Side-chain swaps in a minibinder against a plant B3 domain protein

The starting design is a 65-residue, three-helix minibinder that lays its acidic second helix across a lysine- and arginine-rich face of its target, a B3 domain-containing protein of the At2g33720 family from Phaseoleae. Every structure and binding effect described here is computed, not measured.

Target: MTTMNPQNVQENLETTEQEDDSDPETLESQAGPWKIKKKLQIFDLNKRLLVLKRQAERFVLPVLEASDDEIEKGYEVDIWDVDTKTTHSLIFQKRSKSYVFTGNWNEDFCKRRDLKLYDTVGLYWDPSNKCFDFSVLEVRKDRV

Starting binder: SERRRLLRLYRYYRRKLRRRLAGGAGDEDADYEEIEAEEIEEARNSSNDELRDVLRLLRRLIRAA

A model of the two together, with the target as the first chain:
């Protein structure tokens, strides 16, 4: 019980002794910082990734220092793929009633990562690096 | 019109593929209806060439599923 000396609680490394019996698998990677999660649809396997309007307005527009005109014309954003540790660039654009990431989406993500229908990808803004981080959060069991 | 035909085929094949792949049941996403509504609206804003490209992919995936 010597480690139970309630001294400088900073030595209270009982918090260190985590059986790391992590909580029931809550899919922490999916519950982490990923503010935008998208289960890929067929058009997302082509030229652009469609982001729900609600998600774009909450998690993309507020972090970009871009005017409405710049977003309508297409605004270049940096993307950090946390899985492969590579940097890429996409264009974030508002179309008539939707928001998309376009540009090199097909080559740099769909083909490079071999993305398939109904895989789930995640994005979130990293203010320190001024980029969106990207990850493939879930791969469907019955991929086609 | 050609565009209306392409959009009708897109919705038909999209639904057909989802049914074929969702045969396991229980894979519904909580955001599914919101996703579907925005995807269909975006398809309405796509060019005919883009629709044809996606239709080719849909047919290929349906055959593979």
């Amino acid at each position: 019980m010597t480690t139970m000396n309630p001294q400088n609680v900073q030595e209270n490394l009982e918090t260190t002794e985590q059986e790391d019996d992590s909580d029931p698998e809550t899919l922490e990677s999916q519950a982490g910082p990923w503010k935008i999660k998208k289960k890929l649809q067929i058009f997302d396997l082509n030229k652009r990734l469609l982001v729900l309007k609600r998600q774009a307005e909450r998690f993309v527009l507020p972090v970009l220092e871009a005017s409405d005109d710049e977003i309508e014309k297409g605004y270049e954003v940096d993307i950090w793929d946390v899985d492969t540790k590579t940097t890429h660039s996409l264009i974030f654009q508002k179309r008539s009633k939707s928001y998309v990431f376009t540009g090199n989406w097909n080559e740099d993500f769909c083909k490079r990562r071999d993305l398939k229908l109904y895989d789930t990808v995640g994005l979130y803004w990293d203010p320190s690096n001024k980029c969106f981080d990207f990850s493939v959060l879930e791969v469907r069991k019955d991929r086609v | 019109s050609e565009r209306r035909r392409l959009l009708r085929l897109y919705r038909y094949y999209r639904r057909k593929l989802r049914r074929r792949l969702a045969g396991g049941a229980g894979d519904e996403d909580a955001d599914y209806e919101e996703i579907e509504a925005e995807e269909i609206e975006e398809a309405r804003n796509s060019s005919n060439d883009e629709l044809r490209d996606v239709l080719r992919l849909l047919r290929r995936l349906i055959r593979a599923a």

Helix 2 forms salt bridges with target K38, R48, R54, R95 and K97 while covering target L50 and L52. Helices 1 and 3 close around target I42 and F43, and the end of helix 1 reaches target L117 and Y118. Each trial is compared with the current lead, initially this design.

Trial 1, G24V+E39Q, is predicted to be beneficial. The glycine had no steady partner, whereas valine touches target R140 and hydrogen-bonds through its backbone to target K39. Binder Q39 gives up salt bridges to target K38 and R48, but escapes the like charge of target D44 and hydrogen-bonds to the backbone of target F43. Either swap could be responsible, and both enter the current lead.

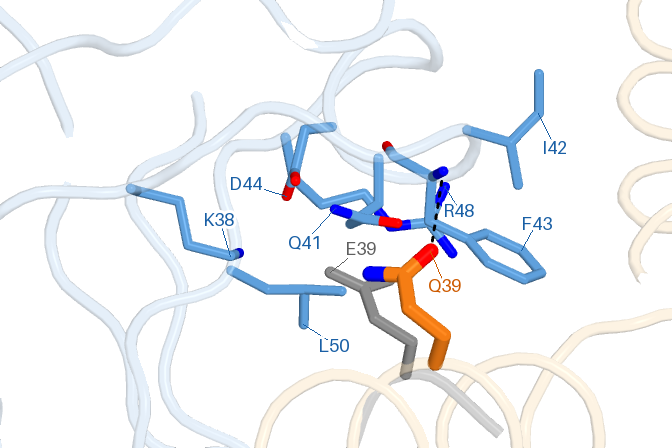
E39Q, with the old side chain gray, the new one orange, and target K38, Q41, F43, D44, R48 and their neighbors blue. The close-ups each come from a single predicted structure, whose polar contacts are dashed; the text counts only contacts that most of the models share.

Trial 2, Y10E+Q39F, is strongly disfavored by the calculation. Binder Y10 rested against target F43, which the glutamate only grazes. Binder F39 reaches target I42 and F43 but cannot make glutamine's hydrogen bond. Losing that bond and putting a charge beside a hydrophobic patch may both hurt.

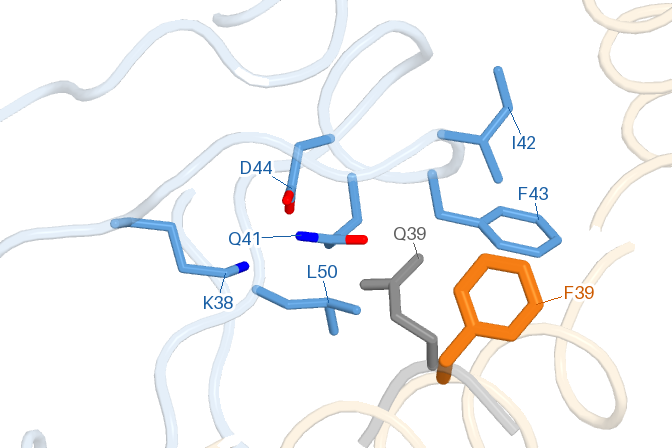
Q39F near target Q41, I42 and F43.

In trial 3, E50G+A65F is predicted to destabilize the complex greatly. Binder E50 only skimmed target N46 and R48, and the new phenylalanine hardly reaches target D142, so these contacts explain little. Glycine may weaken helix 3, and binder E38 also loses its hold on target K38 and L52.

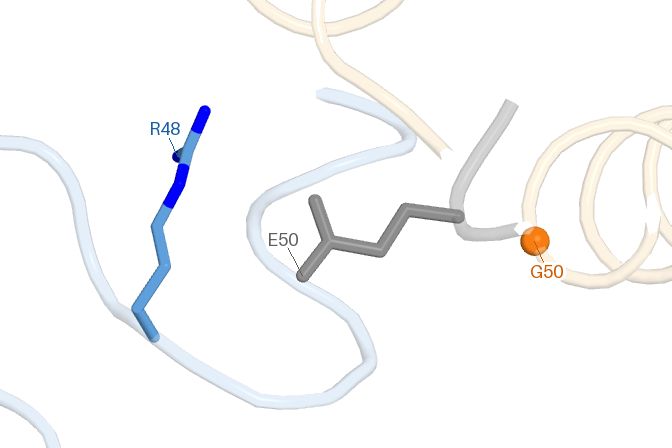
E50G beside target R48.

Trial 4, V24H+E50Y, is computed to be highly unfavorable. Bulky rings replace the valine next to target R140 and the glutamate near target R48. The variant cannot be placed reliably on the target, so no contacts can explain the result.

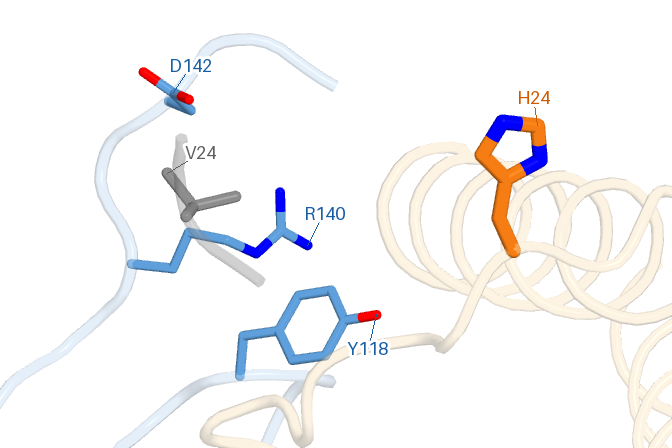
V24H, with the variant laid onto the earlier design's pose, near target Y118, R140 and D142.

Trial 5, L17V+V24N, is predicted to be neutral. Binder V17 only brushes target L117, where leucine fitted closely, and binder N24 lets go of target K39 and R140. New contacts, from binder L21 to target R140 and binder A22 to target Y118, may compensate. The current lead stays.

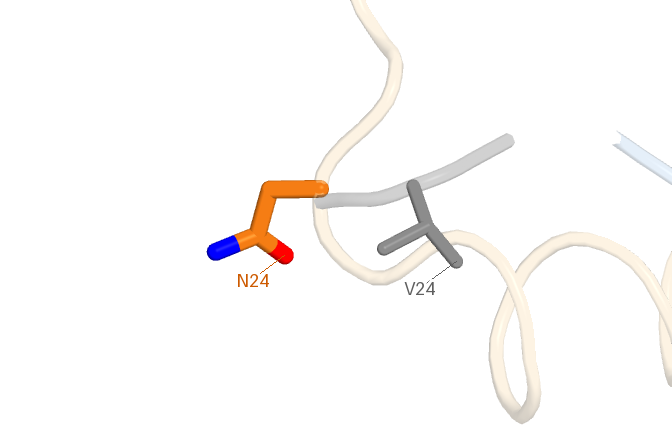
V24N, with the old binder laid onto the new pose and no target residue close enough to draw.

The calculation disfavors trial 6, E38I+S46Q. Isoleucine still meets target L50 but forfeits the salt bridge to target K38 and the hydrogen bond to the backbone of target L52. Binder Q46 trades serine's hydrogen bond with target R48 for contact with target F43. The lost polar interactions plausibly outweigh the new packing.

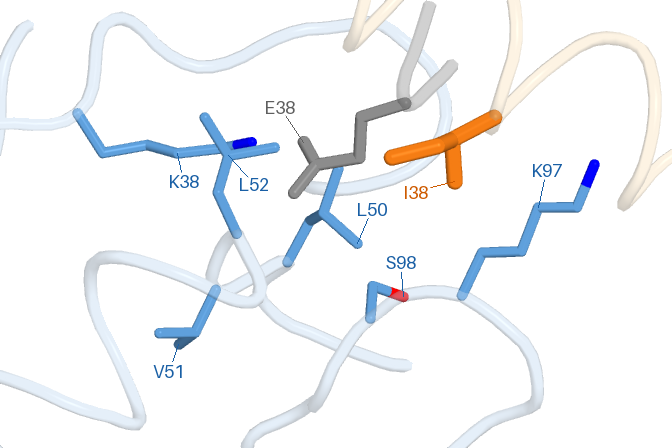
E38I near target K38, L50, V51 and L52.

Trial 7, D29Y+E34Y, is predicted to be severely deleterious. Neither tyrosine finds a steady partner. Binder D29 hardly met the target, but binder E34 lay against target L52 and paired with target R54, making it the likelier loss. Binder V24 and I35 shed contacts too.

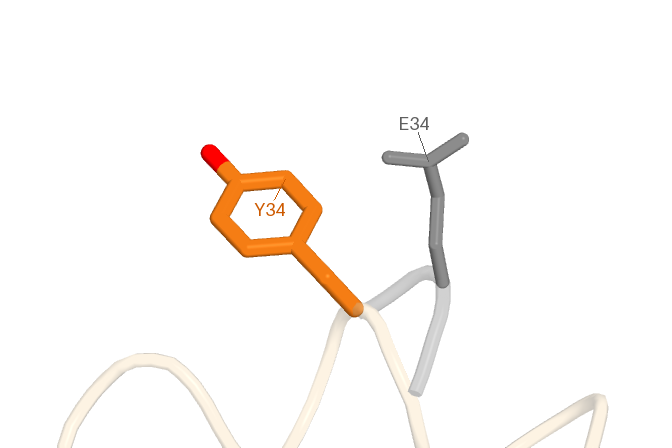
E34Y, with the old binder laid onto the new pose and no target residue within drawing range.

Trial 8, L21M+E38Q, is favored by the calculation. Methionine keeps leucine's contact with target Y118 and extends to target R140. Glutamine drops the salt bridge to target K38, still covers target L50 and L52, and hydrogen-bonds to the target backbone at V51 instead of L52. Binder E50 also settles against target F43 and K47. Both swaps join the current lead, their separate shares unknown.

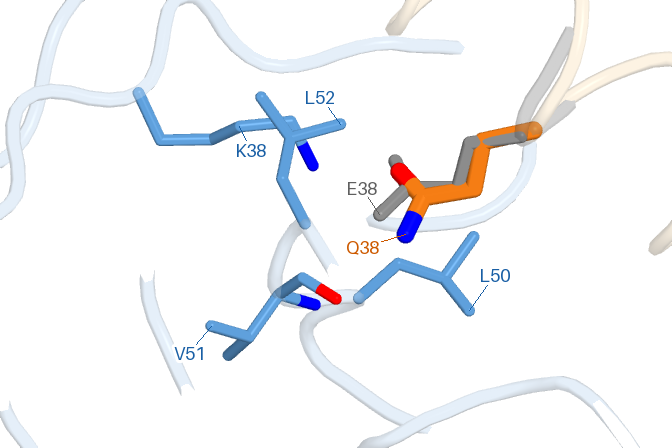
E38Q among target K38, L50, V51 and L52.

Trial 9, N45S+L61F, makes little computed difference and is not kept. Serine loses a marginal touch on target S96. Phenylalanine sits against target I42, L45 and L117, a patch that leucine only skimmed, yet the fuller packing brings the pair no net gain.

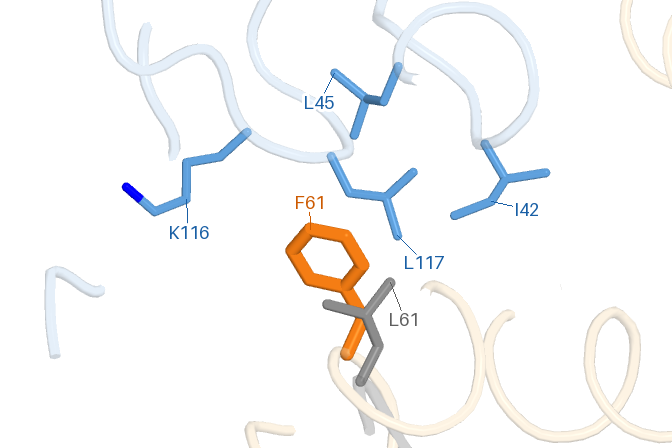
L61F near target I42, L45, K116 and L117.

In trial 10, R20E+Q38W is computed to be unfavorable. Binder position 20 has no steady target contact either way. Tryptophan leaves target L50 and L52 for target K97 and S98, abandoning the hydrogen bond to target V51. That seems the likelier cost, although the charge reversal could also matter.

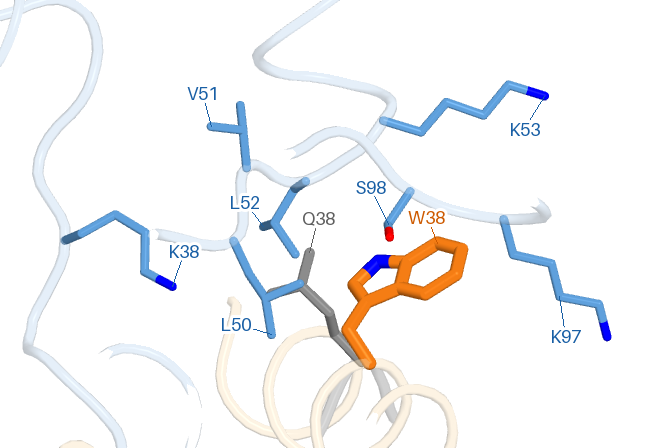
Q38W with target L50, V51, L52, K97 and S98.

Trial 11, A43M+A65E, comes out neutral in the calculation. Methionine touches target F43 as alanine did, and the binder's last residue remains unengaged. Neither swap is retained.

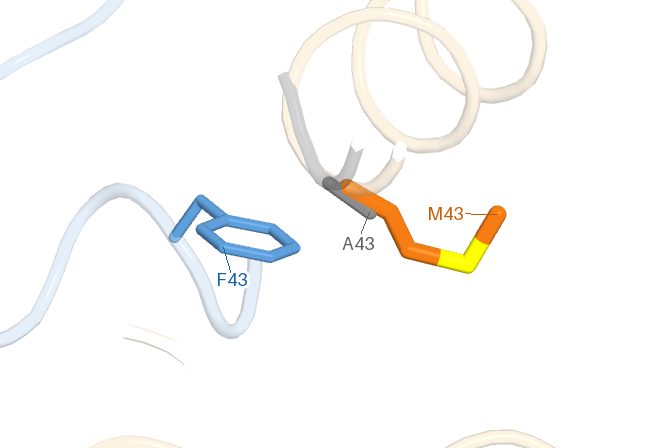
A43M beside target F43.

Trial 12, Y10F+I35V, is predicted to stabilize the complex. Without its hydroxyl, the binder's ring meets target I42 as well as F43, plausibly a better match for that hydrophobic patch. The smaller valine preserves isoleucine's contacts with target Q41 and L52. Neither swap is tested alone, and both pass into the current lead.

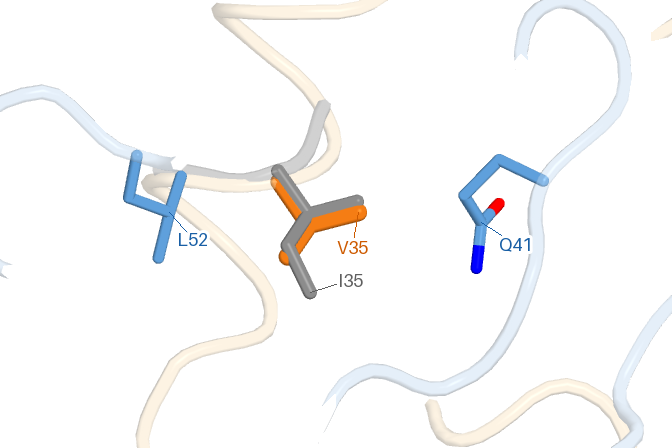
I35V near target Q41 and L52.

Trial 13, D31K+E34W, is heavily disfavored by the calculation. Both acidic residues lay against target L52, and binder E34 paired with target R54. Now the pose shifts, with lysine at target P24 and tryptophan against target D23 and L52. Removing negative charge near target R54 may help dislodge helix 2.

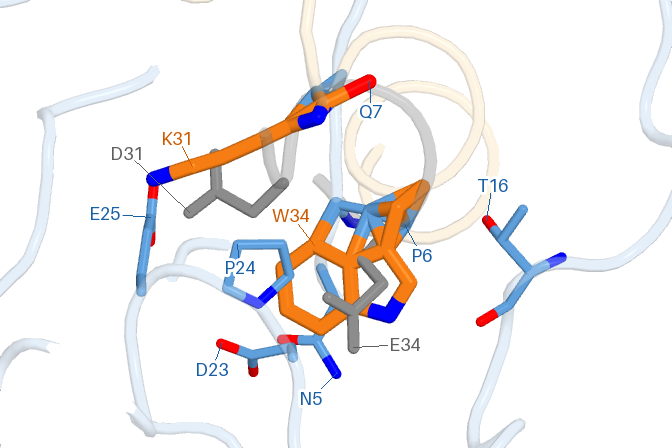
E34W and D31K, with the old binder laid onto the new pose, near target residues including D23, P24 and E25.

Trial 14, R14M+D29A, is predicted to be neutral and is set aside. Methionine exchanges arginine's hydrogen bond to target Q41 for nonpolar contact with target I42, while alanine loses only a glancing touch on target K39.

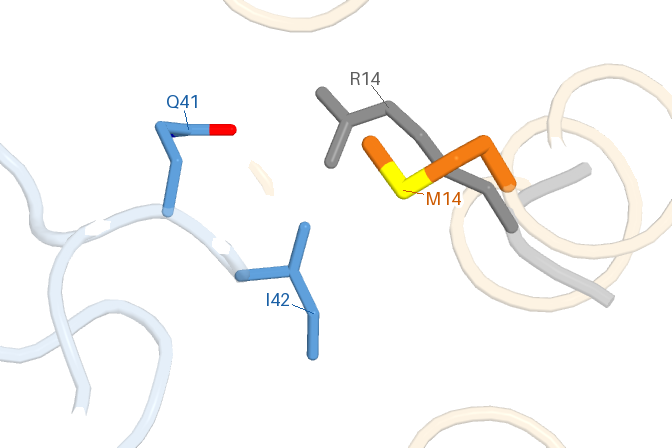
R14M beside target Q41 and I42.

Trial 15, A25H+E50D, is predicted to be deleterious. Histidine touches target Y118 as alanine did. Aspartate retains the salt bridges to target K47 and R48 but lacks glutamate's packing against target F43 and K47. Length may therefore matter alongside charge, though a cost from histidine cannot be excluded.

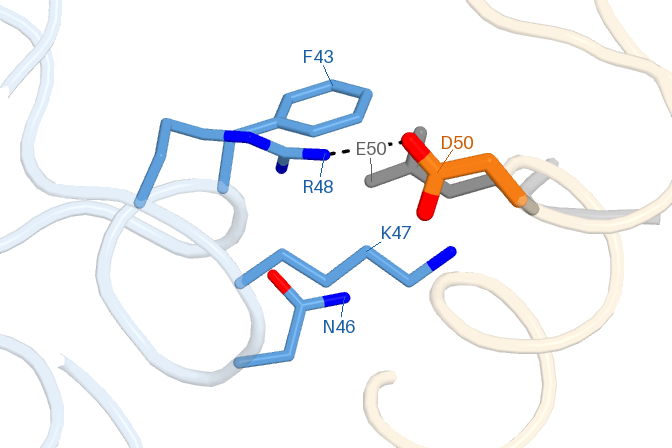
E50D near target F43, N46, K47 and R48.

In trial 16, E50A+L61K is computed to be very unfavorable. Alanine removes both the packing and the salt bridges of binder E50. Lysine keeps leucine's contact with target L117 and adds target I42 and V144, but brings a charge into hydrophobic surroundings. Either could be costly, and binder Q38 and Q39 also lose their hydrogen bonds to the target backbone.

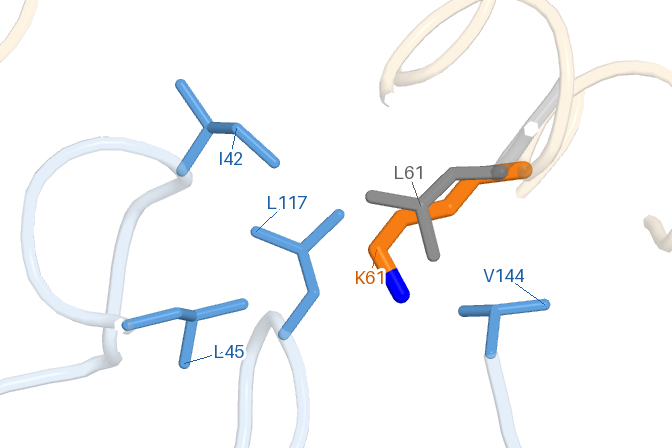
L61K among target I42, L45, L117 and V144.

Trial 17, D31T+A65V, is predicted to destabilize the complex. The binder's last residue stays free, while threonine loses aspartate's contact with target L52. Binder E34 and V35 leave that leucine too, suggesting that the start of helix 2 loosens.

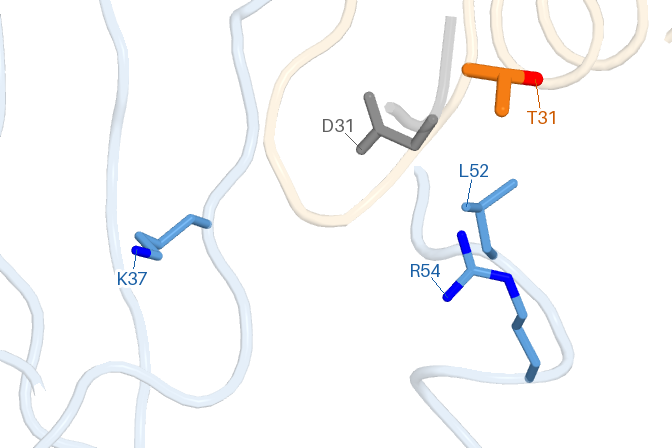
D31T near target K37, L52 and R54.

Trial 18, R14I+R20A, is computed to be neutral, so the current lead stands. The hydrogen bond from binder R14 to target Q41 disappears, and binder position 20 still has no partner. As in trial 14, binder Q39 gains a hydrogen bond to the backbone of target I42, which may offset the loss.

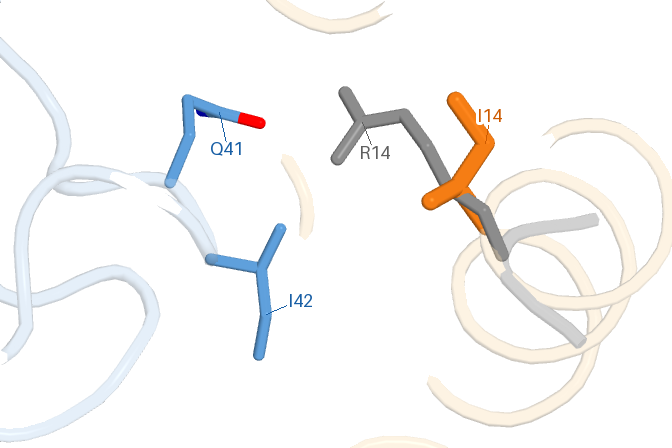
R14I beside target Q41 and I42.

The best design is the one from trial 12, carrying Y10F+L21M+G24V+I35V+E38Q+E39Q. The calculation favors it by a wide margin over the start and models its interface with confidence.

Final binder: SERRRLLRLFRYYRRKLRRRMAGVAGDEDADYEEVEAQQIEEARNSSNDELRDVLRLLRRLIRAA

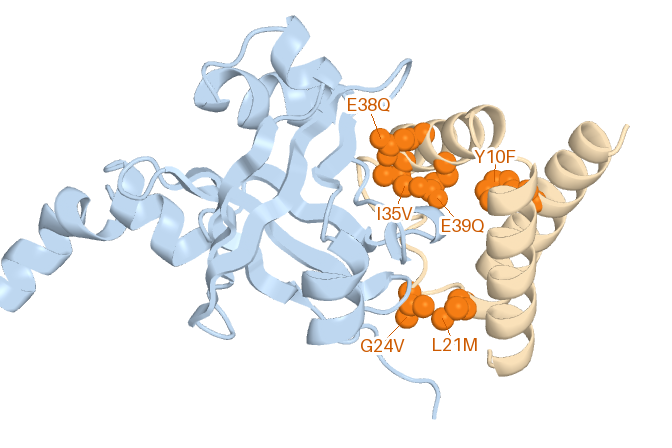
The final complex, with the target pale blue, the binder pale orange and the side chains that differ from the start as orange spheres.

Because the swaps come in pairs, the preferences of single positions are inferences. The predictions favor nonpolar cover for target I42, F43, L45 and L117, supplied by binder F10, V54, L57, L58 and L61, with binder M21 reaching target Y118 and R140. In helix 2 they favor a compact valine at 35 and glutamines at 38 and 39 that hydrogen-bond to the target backbone. Acidic residues flank these: binder D31 and E34 by target L52 and R54, and a full-length glutamate at binder position 50 by target F43, K47 and R48.

Binder positions 14, 17, 43 and 45 tolerate the swaps tried. The predictions disfavor variants that put charge at binder positions 10 or 61, hydrophobic side chains at 38 or 39, or aromatics at 34, and those that replace the aspartate at 31 or the glutamate at 50.